The starting design is a 79-residue minibinder that lays its second and third helices across a largely helical face of its target, a DUF7793 domain-containing protein from Arthrobacter.

Target sequence: MEGTGARFAVVPEEDGPVRVQWAPAIVLRDSDGASLTAEVQLHRPGHRVHLLMFLNGMTSLSQDALAYFAKRAPLSAVALVGPSILDQPLIELYLEVYHPPYPVEYFEREGPARDWLLRQPTLGAPGPGTR

Starting design: GYVDDLARVLRRAANTDDYGETAADAYEIYKEVLDEIRSSSSDDVRKSAFSEFLDIRAQLVPIFERLDALERARTGESN

Predicted starting complex, target first:
Amino acid sequence: MEGTGARFAVVPEEDGPVRVQWAPAIVLRDSDGASLTAEVQLHRPGHRVHLLMFLNGMTSLSQDALAYFAKRAPLSAVALVGPSILDQPLIELYLEVYHPPYPVEYFEREGPARDWLLRQPTLGAPGPGTR
Amino acid sequence: GYVDDLARVLRRAANTDDYGETAADAYEIYKEVLDEIRSSSSDDVRKSAFSEFLDIRAQLVPIFERLDALERARTGESN
Repeated sequence: MEGTGARFAVVPEEDGPVRVQWAPAIVLRDSDGASLTAEVQLHRPGHRVHLLMFLNGMTSLSQDALAYFAKRAPLSAVALVGPSILDQPLIELYLEVYHPPYPVEYFEREGPARDWLLRQPTLGAPGPGTR
Repeated sequence: GYVDDLARVLRRAANTDDYGETAADAYEIYKEVLDEIRSSSSDDVRKSAFSEFLDIRAQLVPIFERLDALERARTGESN
């Protein structure tokens, strides 16, 4: 994809989570899991991170991207901020399908999401990030 | 099936002036359907069902957002 709009923006906060903002109304593609993970690793190499992720009206999800997040991403907790209460039961099903090794929680607003992330334990650095 | 149950609730919502009660019913049915899939299926079936619910999510989100907004307006939601 060319042009001025990236599919997502990654902003690490000093002494805080890594903030991820998806482009408006995105359709999540299979490769987005790996692309996002690579960008997060550029900012926080060798660390498992807390993600504060804004879905921003994301209209469709990719099962391969979600599997990548569960199995490969170096995450210690993920707070999802989105407009839809429908996502919480879907996230519960996702957890039963993919069993990520970190907590995931849905929030309607940023404030509670940030408070929840502050309470999550920080996991140690993942194993070598290279394959 | 699961889609048929959701379609019935959404058709009822479209035919009533009071979306607040209908929003609660629709969400409970949606949640119960997903809970049954979680509890009653093999991994392959759960993956297939997850994919199906992802496909219809885009259709359901705006309907539930409208129903939630109507319910909040009726209950006088405050900060």

From the binder's second helix, Tyr30 meets target Leu86 and Pro89, while Arg38 pairs with target Glu92 and Glu96. The third helix brings binder Phe50, Phe53, Leu54, Arg57, Leu60 and Phe64 against a leucine-rich surface and its neighbouring loops.

All structures and outcomes here come from computed models of the complex, with nothing measured. Each design is made from the best design so far and compared with it, and changes carry forward only when that comparison favors them.

What does L54F do in the binder's third helix?

Prediction: It underperforms in silico. Binder Leu54 rests against target Leu61 and Leu66, and with phenylalanine the binder's placement becomes uncertain. The rigid ring may be too bulky here.

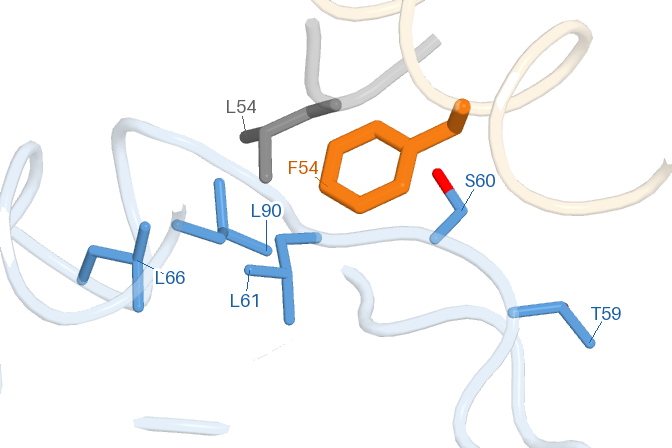
L54F near target Leu61 and Leu66, with the old side chain gray, the new one orange and target residues blue. Dashes in these pictures mark polar contacts in a single prediction; the text goes by what most predictions agree on, which may be fewer bonds.

How does F50A fare, a turn away?

Prediction: The change is predicted to be damaging. Binder Phe50 nestles among target Gln63, Leu66, Leu90, Leu93, Tyr94 and Tyr98. Alanine yields no reliable complex, probably because a methyl group leaves this mostly hydrophobic pocket empty.

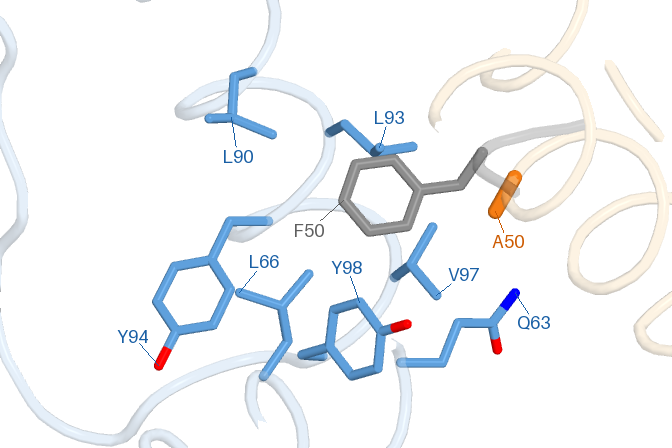
F50A amid target Leu66, Leu90, Leu93, Tyr94 and Tyr98.

What about Y30D, in the second helix?

Prediction: This design underperforms badly in silico. Binder Tyr30 lies against target Leu86 and Pro89 and hydrogen-bonds to the Leu86 backbone. The aspartate version has no dependable placement, plausibly because burying a charge on this nonpolar patch is costly.

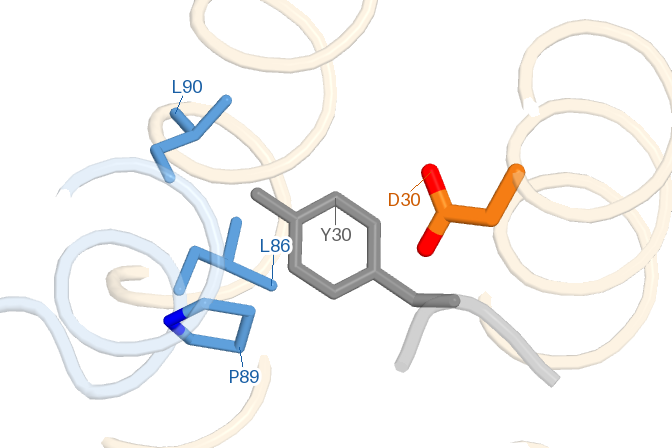
Y30D, laid onto the earlier pose, by target Leu86 and Pro89.

What happens with R57I?

Prediction: Severe damage is expected. Binder Arg57 forms a salt bridge with target Asp87, hydrogen-bonds to the Met58 backbone and leans on Leu90. Isoleucine can make neither polar link, which may be why no clear binding arrangement emerges.

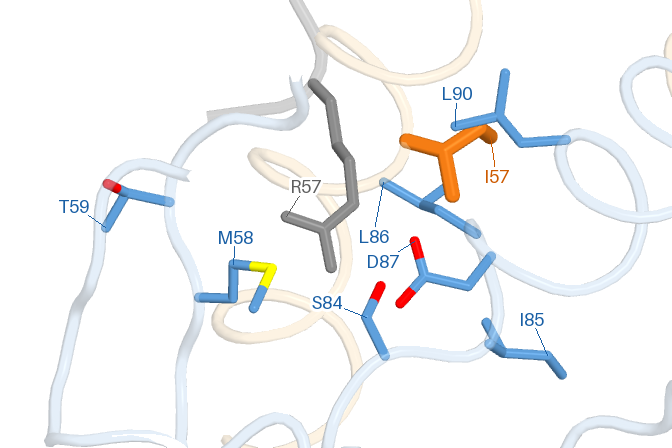
R57I, laid onto the earlier pose, with target Met58, Asp87 and Leu90.

And R57V, at the same position?

Prediction: It too falls far behind in silico, without a convincing docked structure. Valine is shorter still, with neither arginine's reach to target Met58 nor its charge for Asp87.

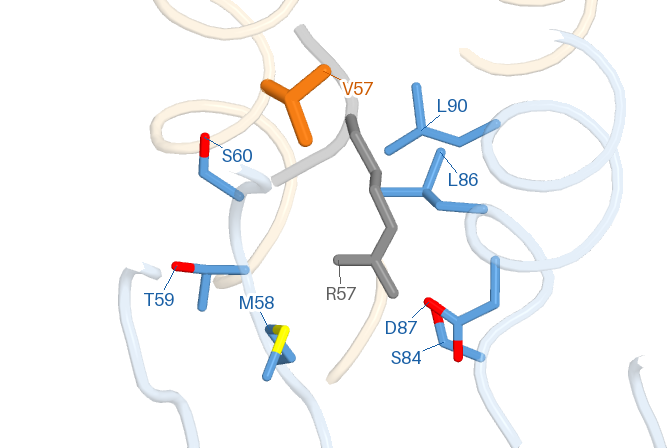
R57V near target Met58, Asp87 and Leu90.

How does Y30I compare?

Prediction: It strongly outperforms the start in silico and becomes the best design so far. Binder Ile30 keeps target Pro89 but gives up Leu86, hydrogen bond included. Along the helix, binder Val33 now reaches target Leu93, binder Ile37 moves from Leu93 to target Glu96 and Val97, and binder Tyr27 leaves Pro89. A compact nonpolar side chain may let this helix settle more comfortably.

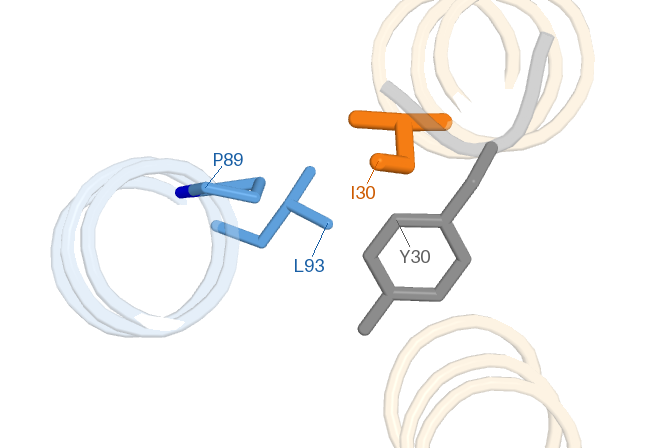
Y30I by target Pro89 and Leu93, with the old binder laid onto the new pose.

What comes of combining F53W/A58K/F64L?

Prediction: The set is predicted to be highly damaging. Binder Trp53 retains target Pro89, Leu90 and Leu93, and binder Lys58 still meets target Ser60. Binder Leu64 keeps target Leu86 but loses Ile85, which also parts from binder Tyr19 and Tyr27, while binder Val33 loses target Leu93. Uncovering Ile85 may matter, but no single change can be blamed.

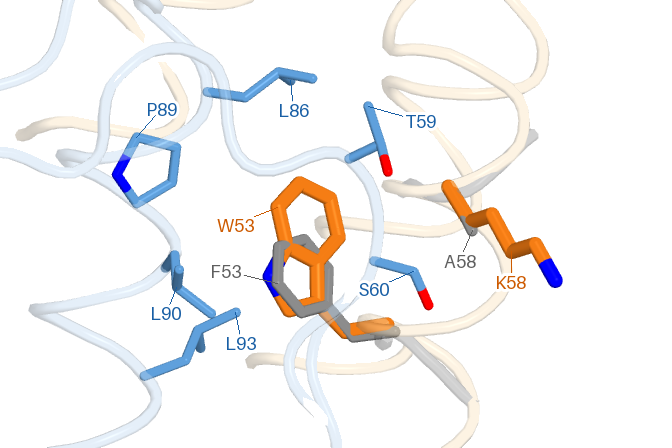
F53W and A58K with target Ser60, Pro89, Leu90 and Leu93.

What does F53Y do alone?

Prediction: It underperforms in silico. Binder Tyr53 gains a hydrogen bond to the target's Leu90 backbone but loses Pro89, as does binder Ile30. Binder Tyr2 picks up target Gln88 and Pro89, while binder Tyr19 and Tyr27 leave target Ile85. The new contacts apparently do not repay the lost packing.

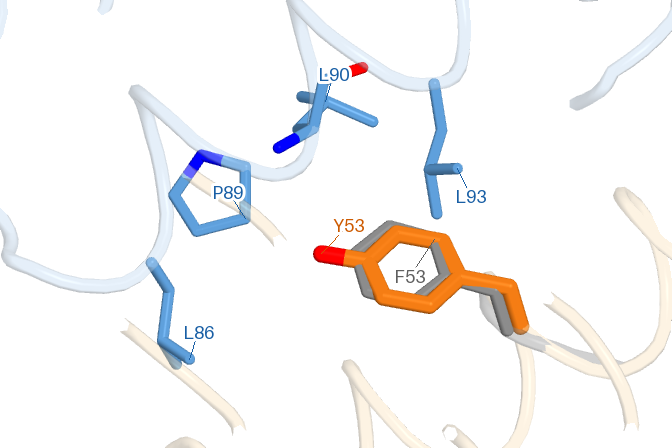
F53Y beside target Pro89, Leu90 and Leu93.

Where does L60W leave the design?

Prediction: Far behind in silico. Binder Leu60 sits against target Leu86, and with tryptophan the complex is no longer modelled reliably. There is probably too little room for the double ring.

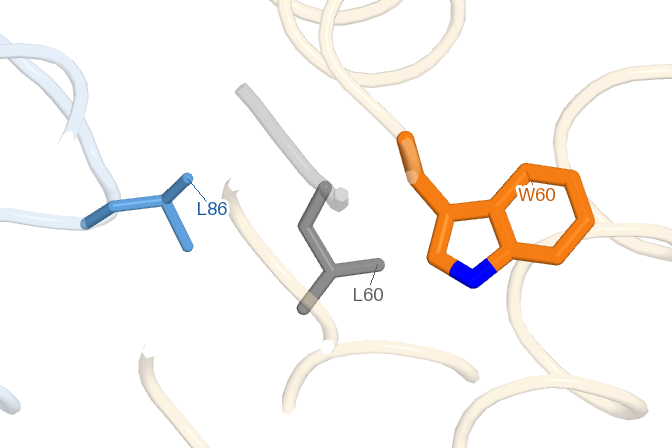
L60W, laid onto the earlier pose, next to target Leu86.

What is the effect of E65K?

Prediction: The change is predicted to be advantageous, and it joins Y30I. Binder Glu65 has no lasting target contact, and lysine only grazes target Ala25. The contacts do not explain the gain, though a positive charge might suit this acidic target.

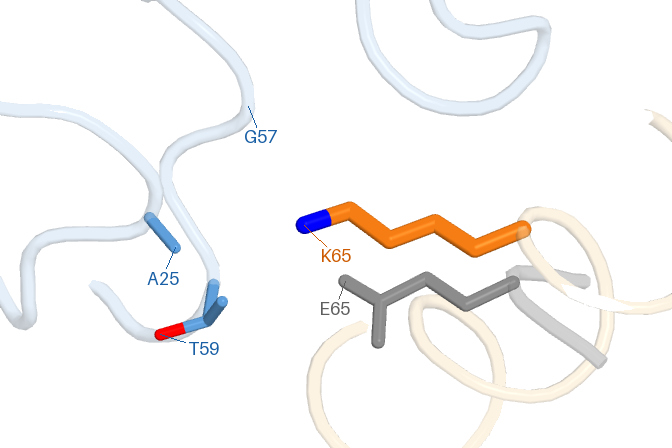
E65K with target Ala25, Gly57 and Thr59.

How does the third helix take F53P?

Prediction: Heavy damage is predicted. Binder Phe53 covers target Pro89, Leu90 and Leu93, whereas the proline design finds no settled position. Proline removes the aromatic ring and lacks the backbone hydrogen that helices rely on, so it probably distorts the helix too.

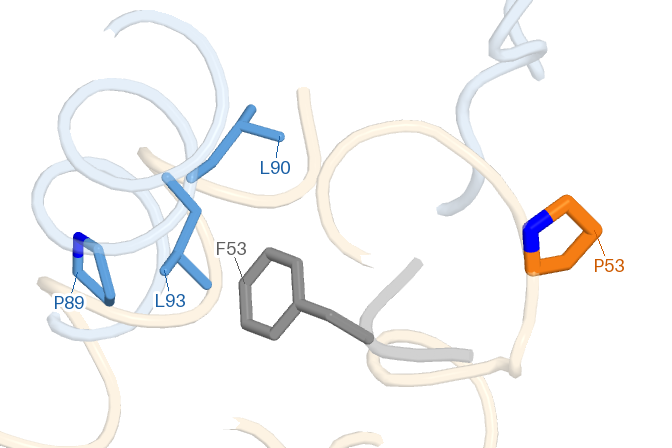
F53P, laid onto the earlier pose, by target Pro89, Leu90 and Leu93.

What does F53Y do with E65K in place?

Prediction: Again it underperforms in silico. Binder Tyr53 keeps target Leu90 and Leu93, but both it and binder Ile30 lose Pro89. Binder Tyr19 and Leu34 also leave target Ile85 and Glu96, respectively, although binder Tyr2 gains target Glu92. Poorer packing is again a plausible cause.

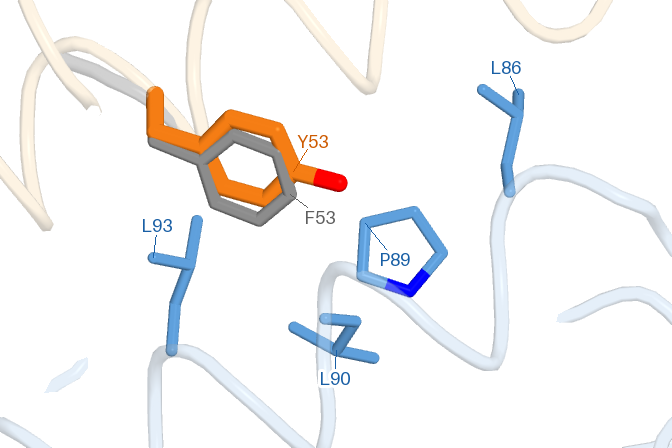
F53Y near target Leu86, Pro89, Leu90 and Leu93.

How about I30Y/K47E/F53Y together?

Prediction: This combination outperforms the best design so far in silico, and all three changes are kept. Binder Lys47 sits near target Lys71, like charge against like. Glu47 makes a salt bridge there instead, preserving the backbone hydrogen bond to target Gln63 and the contact with Tyr98. The restored binder Tyr30 spans target Pro89, Glu92 and Leu93, a different seat from its original one, while binder Tyr53 retains only Leu93.

The charge reversal is a tempting explanation, since tyrosine at either position fared worse in single comparisons. K47E is never tested alone, however, and the tyrosines may work differently as a pair.

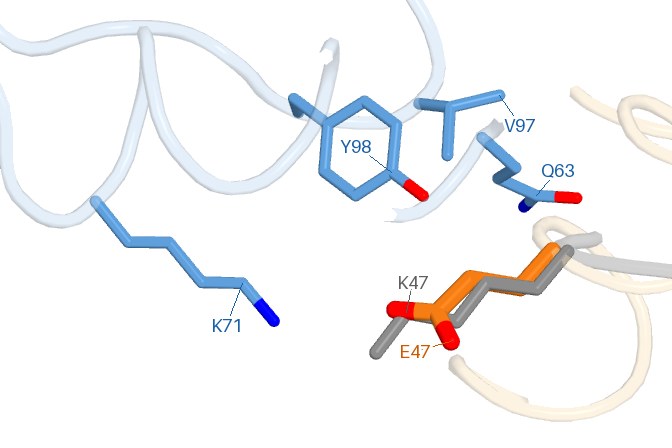
K47E with target Gln63, Lys71 and Tyr98.

What follows from V33F?

Prediction: The design underperforms by a wide margin in silico. Binder Val33 touches target Leu93, but phenylalanine finds no consistent partner, even as binder Tyr53 gains target Leu90. The ring may not fit where valine does.

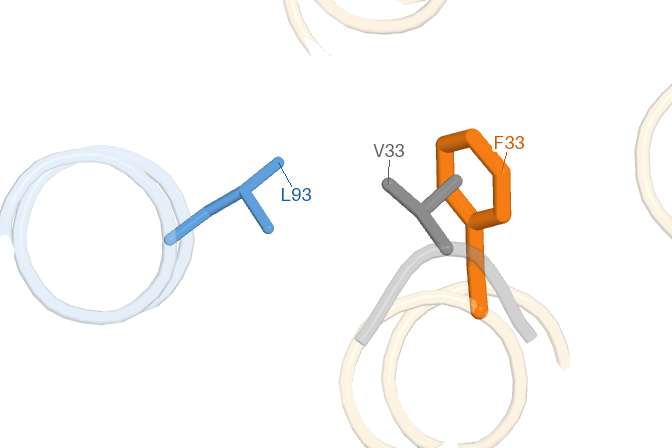
V33F beside target Leu93.

What does Y53P do in this setting?

Prediction: It is predicted to be very damaging. Binder Tyr53 rests on target Leu93, and proline once more leaves the docking unresolved, consistent with a disrupted helix.

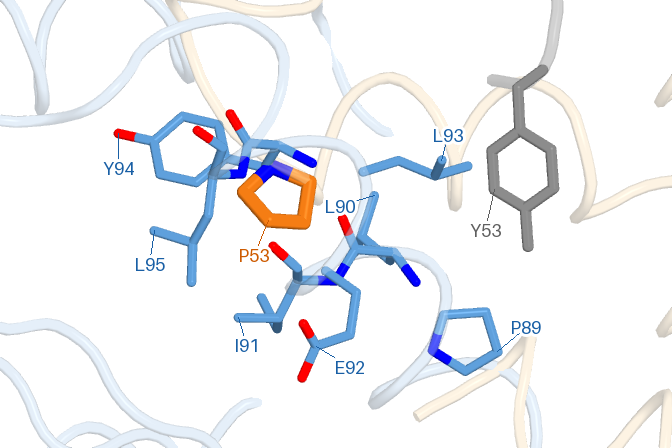
Y53P, laid onto the earlier pose, along target Pro89 to Leu95.

How does F50W turn out?

Prediction: It underperforms sharply in silico. Binder Trp50 keeps most of phenylalanine's neighbours and adds a hydrogen bond to target Tyr98, but loses Val97. Binder Tyr30 and Val33 come off target Leu93 as binder Ile37 moves onto it, and binder Leu34 leaves target Glu96. Taken with F50A, this suggests a pocket sized for phenylalanine.

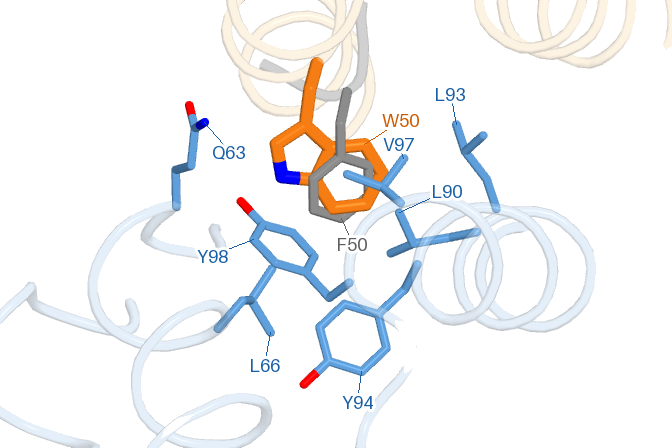
F50W among target Leu93, Tyr94, Val97 and Tyr98.

What happens with E47I?

Prediction: The change is predicted to be damaging. The backbone hydrogen bond to target Gln63 survives, but the Lys71 salt bridge and Tyr98 contact disappear, and the binder's second helix shifts its contacts from target Leu93 and Glu96 toward Ile85, Leu86 and Pro89. This supports a role for the glutamate's charge.

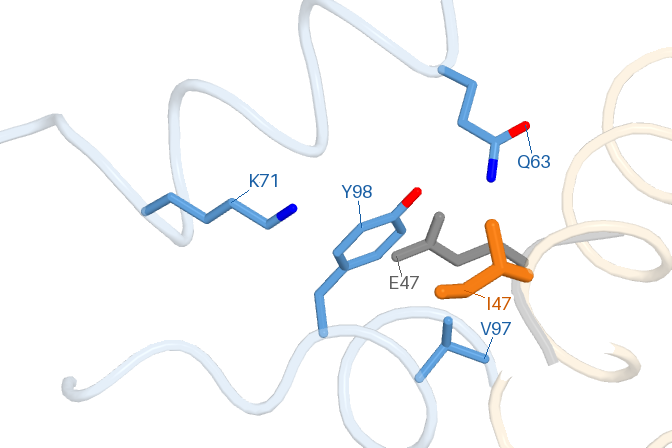
E47I near target Gln63, Lys71 and Tyr98.

How does E47H/F50M/Y53M compare?

Prediction: It underperforms greatly in silico. Binder His47 gains target Val97 but lacks the bridge to Lys71. Binder Met50 loses target Leu66, Val97 and Tyr98, and binder Met53 only brushes target Leu90 and Leu93. Binder Tyr30 also slides back to target Leu86. Lost charge pairing and aromatic packing could both contribute, and their shares cannot be separated.

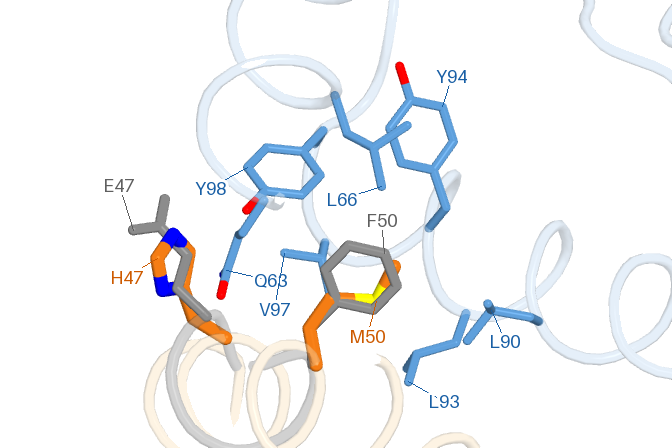
F50M and E47H with target Gln63, Leu66, Val97 and Tyr98.

What is the effect of R57Q?

Prediction: The predicted damage is large. Binder Gln57 still lies against target Leu86 and Leu90, but the Asp87 salt bridge and the hydrogen bonds to the Met58 and Leu86 backbones are gone. With the packing preserved, arginine's charge and reach look like what all three replacements lack.

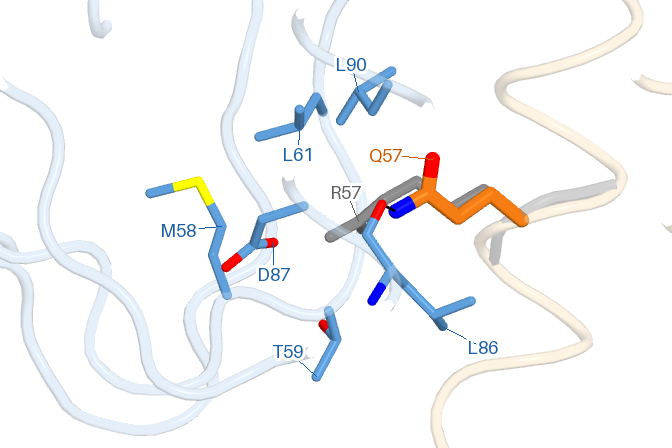
R57Q with target Met58, Leu86, Asp87 and Leu90.

The best design overall is the one produced by I30Y/K47E/F53Y, and it far outperforms the start in silico. Because binder position 30 returns to tyrosine, its net changes are K47E/F53Y/E65K.

Final design: GYVDDLARVLRRAANTDDYGETAADAYEIYKEVLDEIRSSSSDDVRESAFSEYLDIRAQLVPIFKRLDALERARTGESN

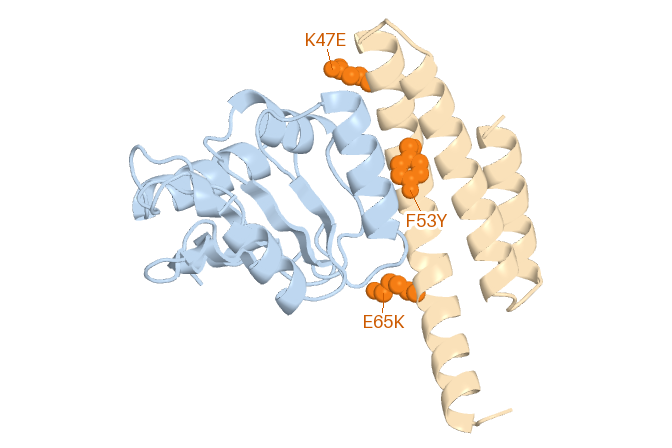
The final complex, with the target pale blue, the binder pale orange and side chains that differ from the start as orange spheres.

For this target, the predictions favor a closely fitted hydrophobic centre flanked by matching charges. On the binder, that means phenylalanine at 50 for the pocket around target Leu66, Tyr94 and Tyr98, arginine at 57 for target Asp87 and the nearby backbone, and glutamate at 47 opposite target Lys71. Binder Val33, Leu54 and Leu60 supply modestly sized nonpolar packing, and lysine is preferred to glutamate at 65. Binder positions 30 and 53 depend on context: isoleucine and phenylalanine lead in single comparisons, yet the best design has tyrosine at both alongside Glu47.

The predictions disfavor large rings at binder positions 33, 54 and 60, shrinking or enlarging Phe50, aspartate at 30, proline at 53, and shorter, uncharged substitutes for Arg57.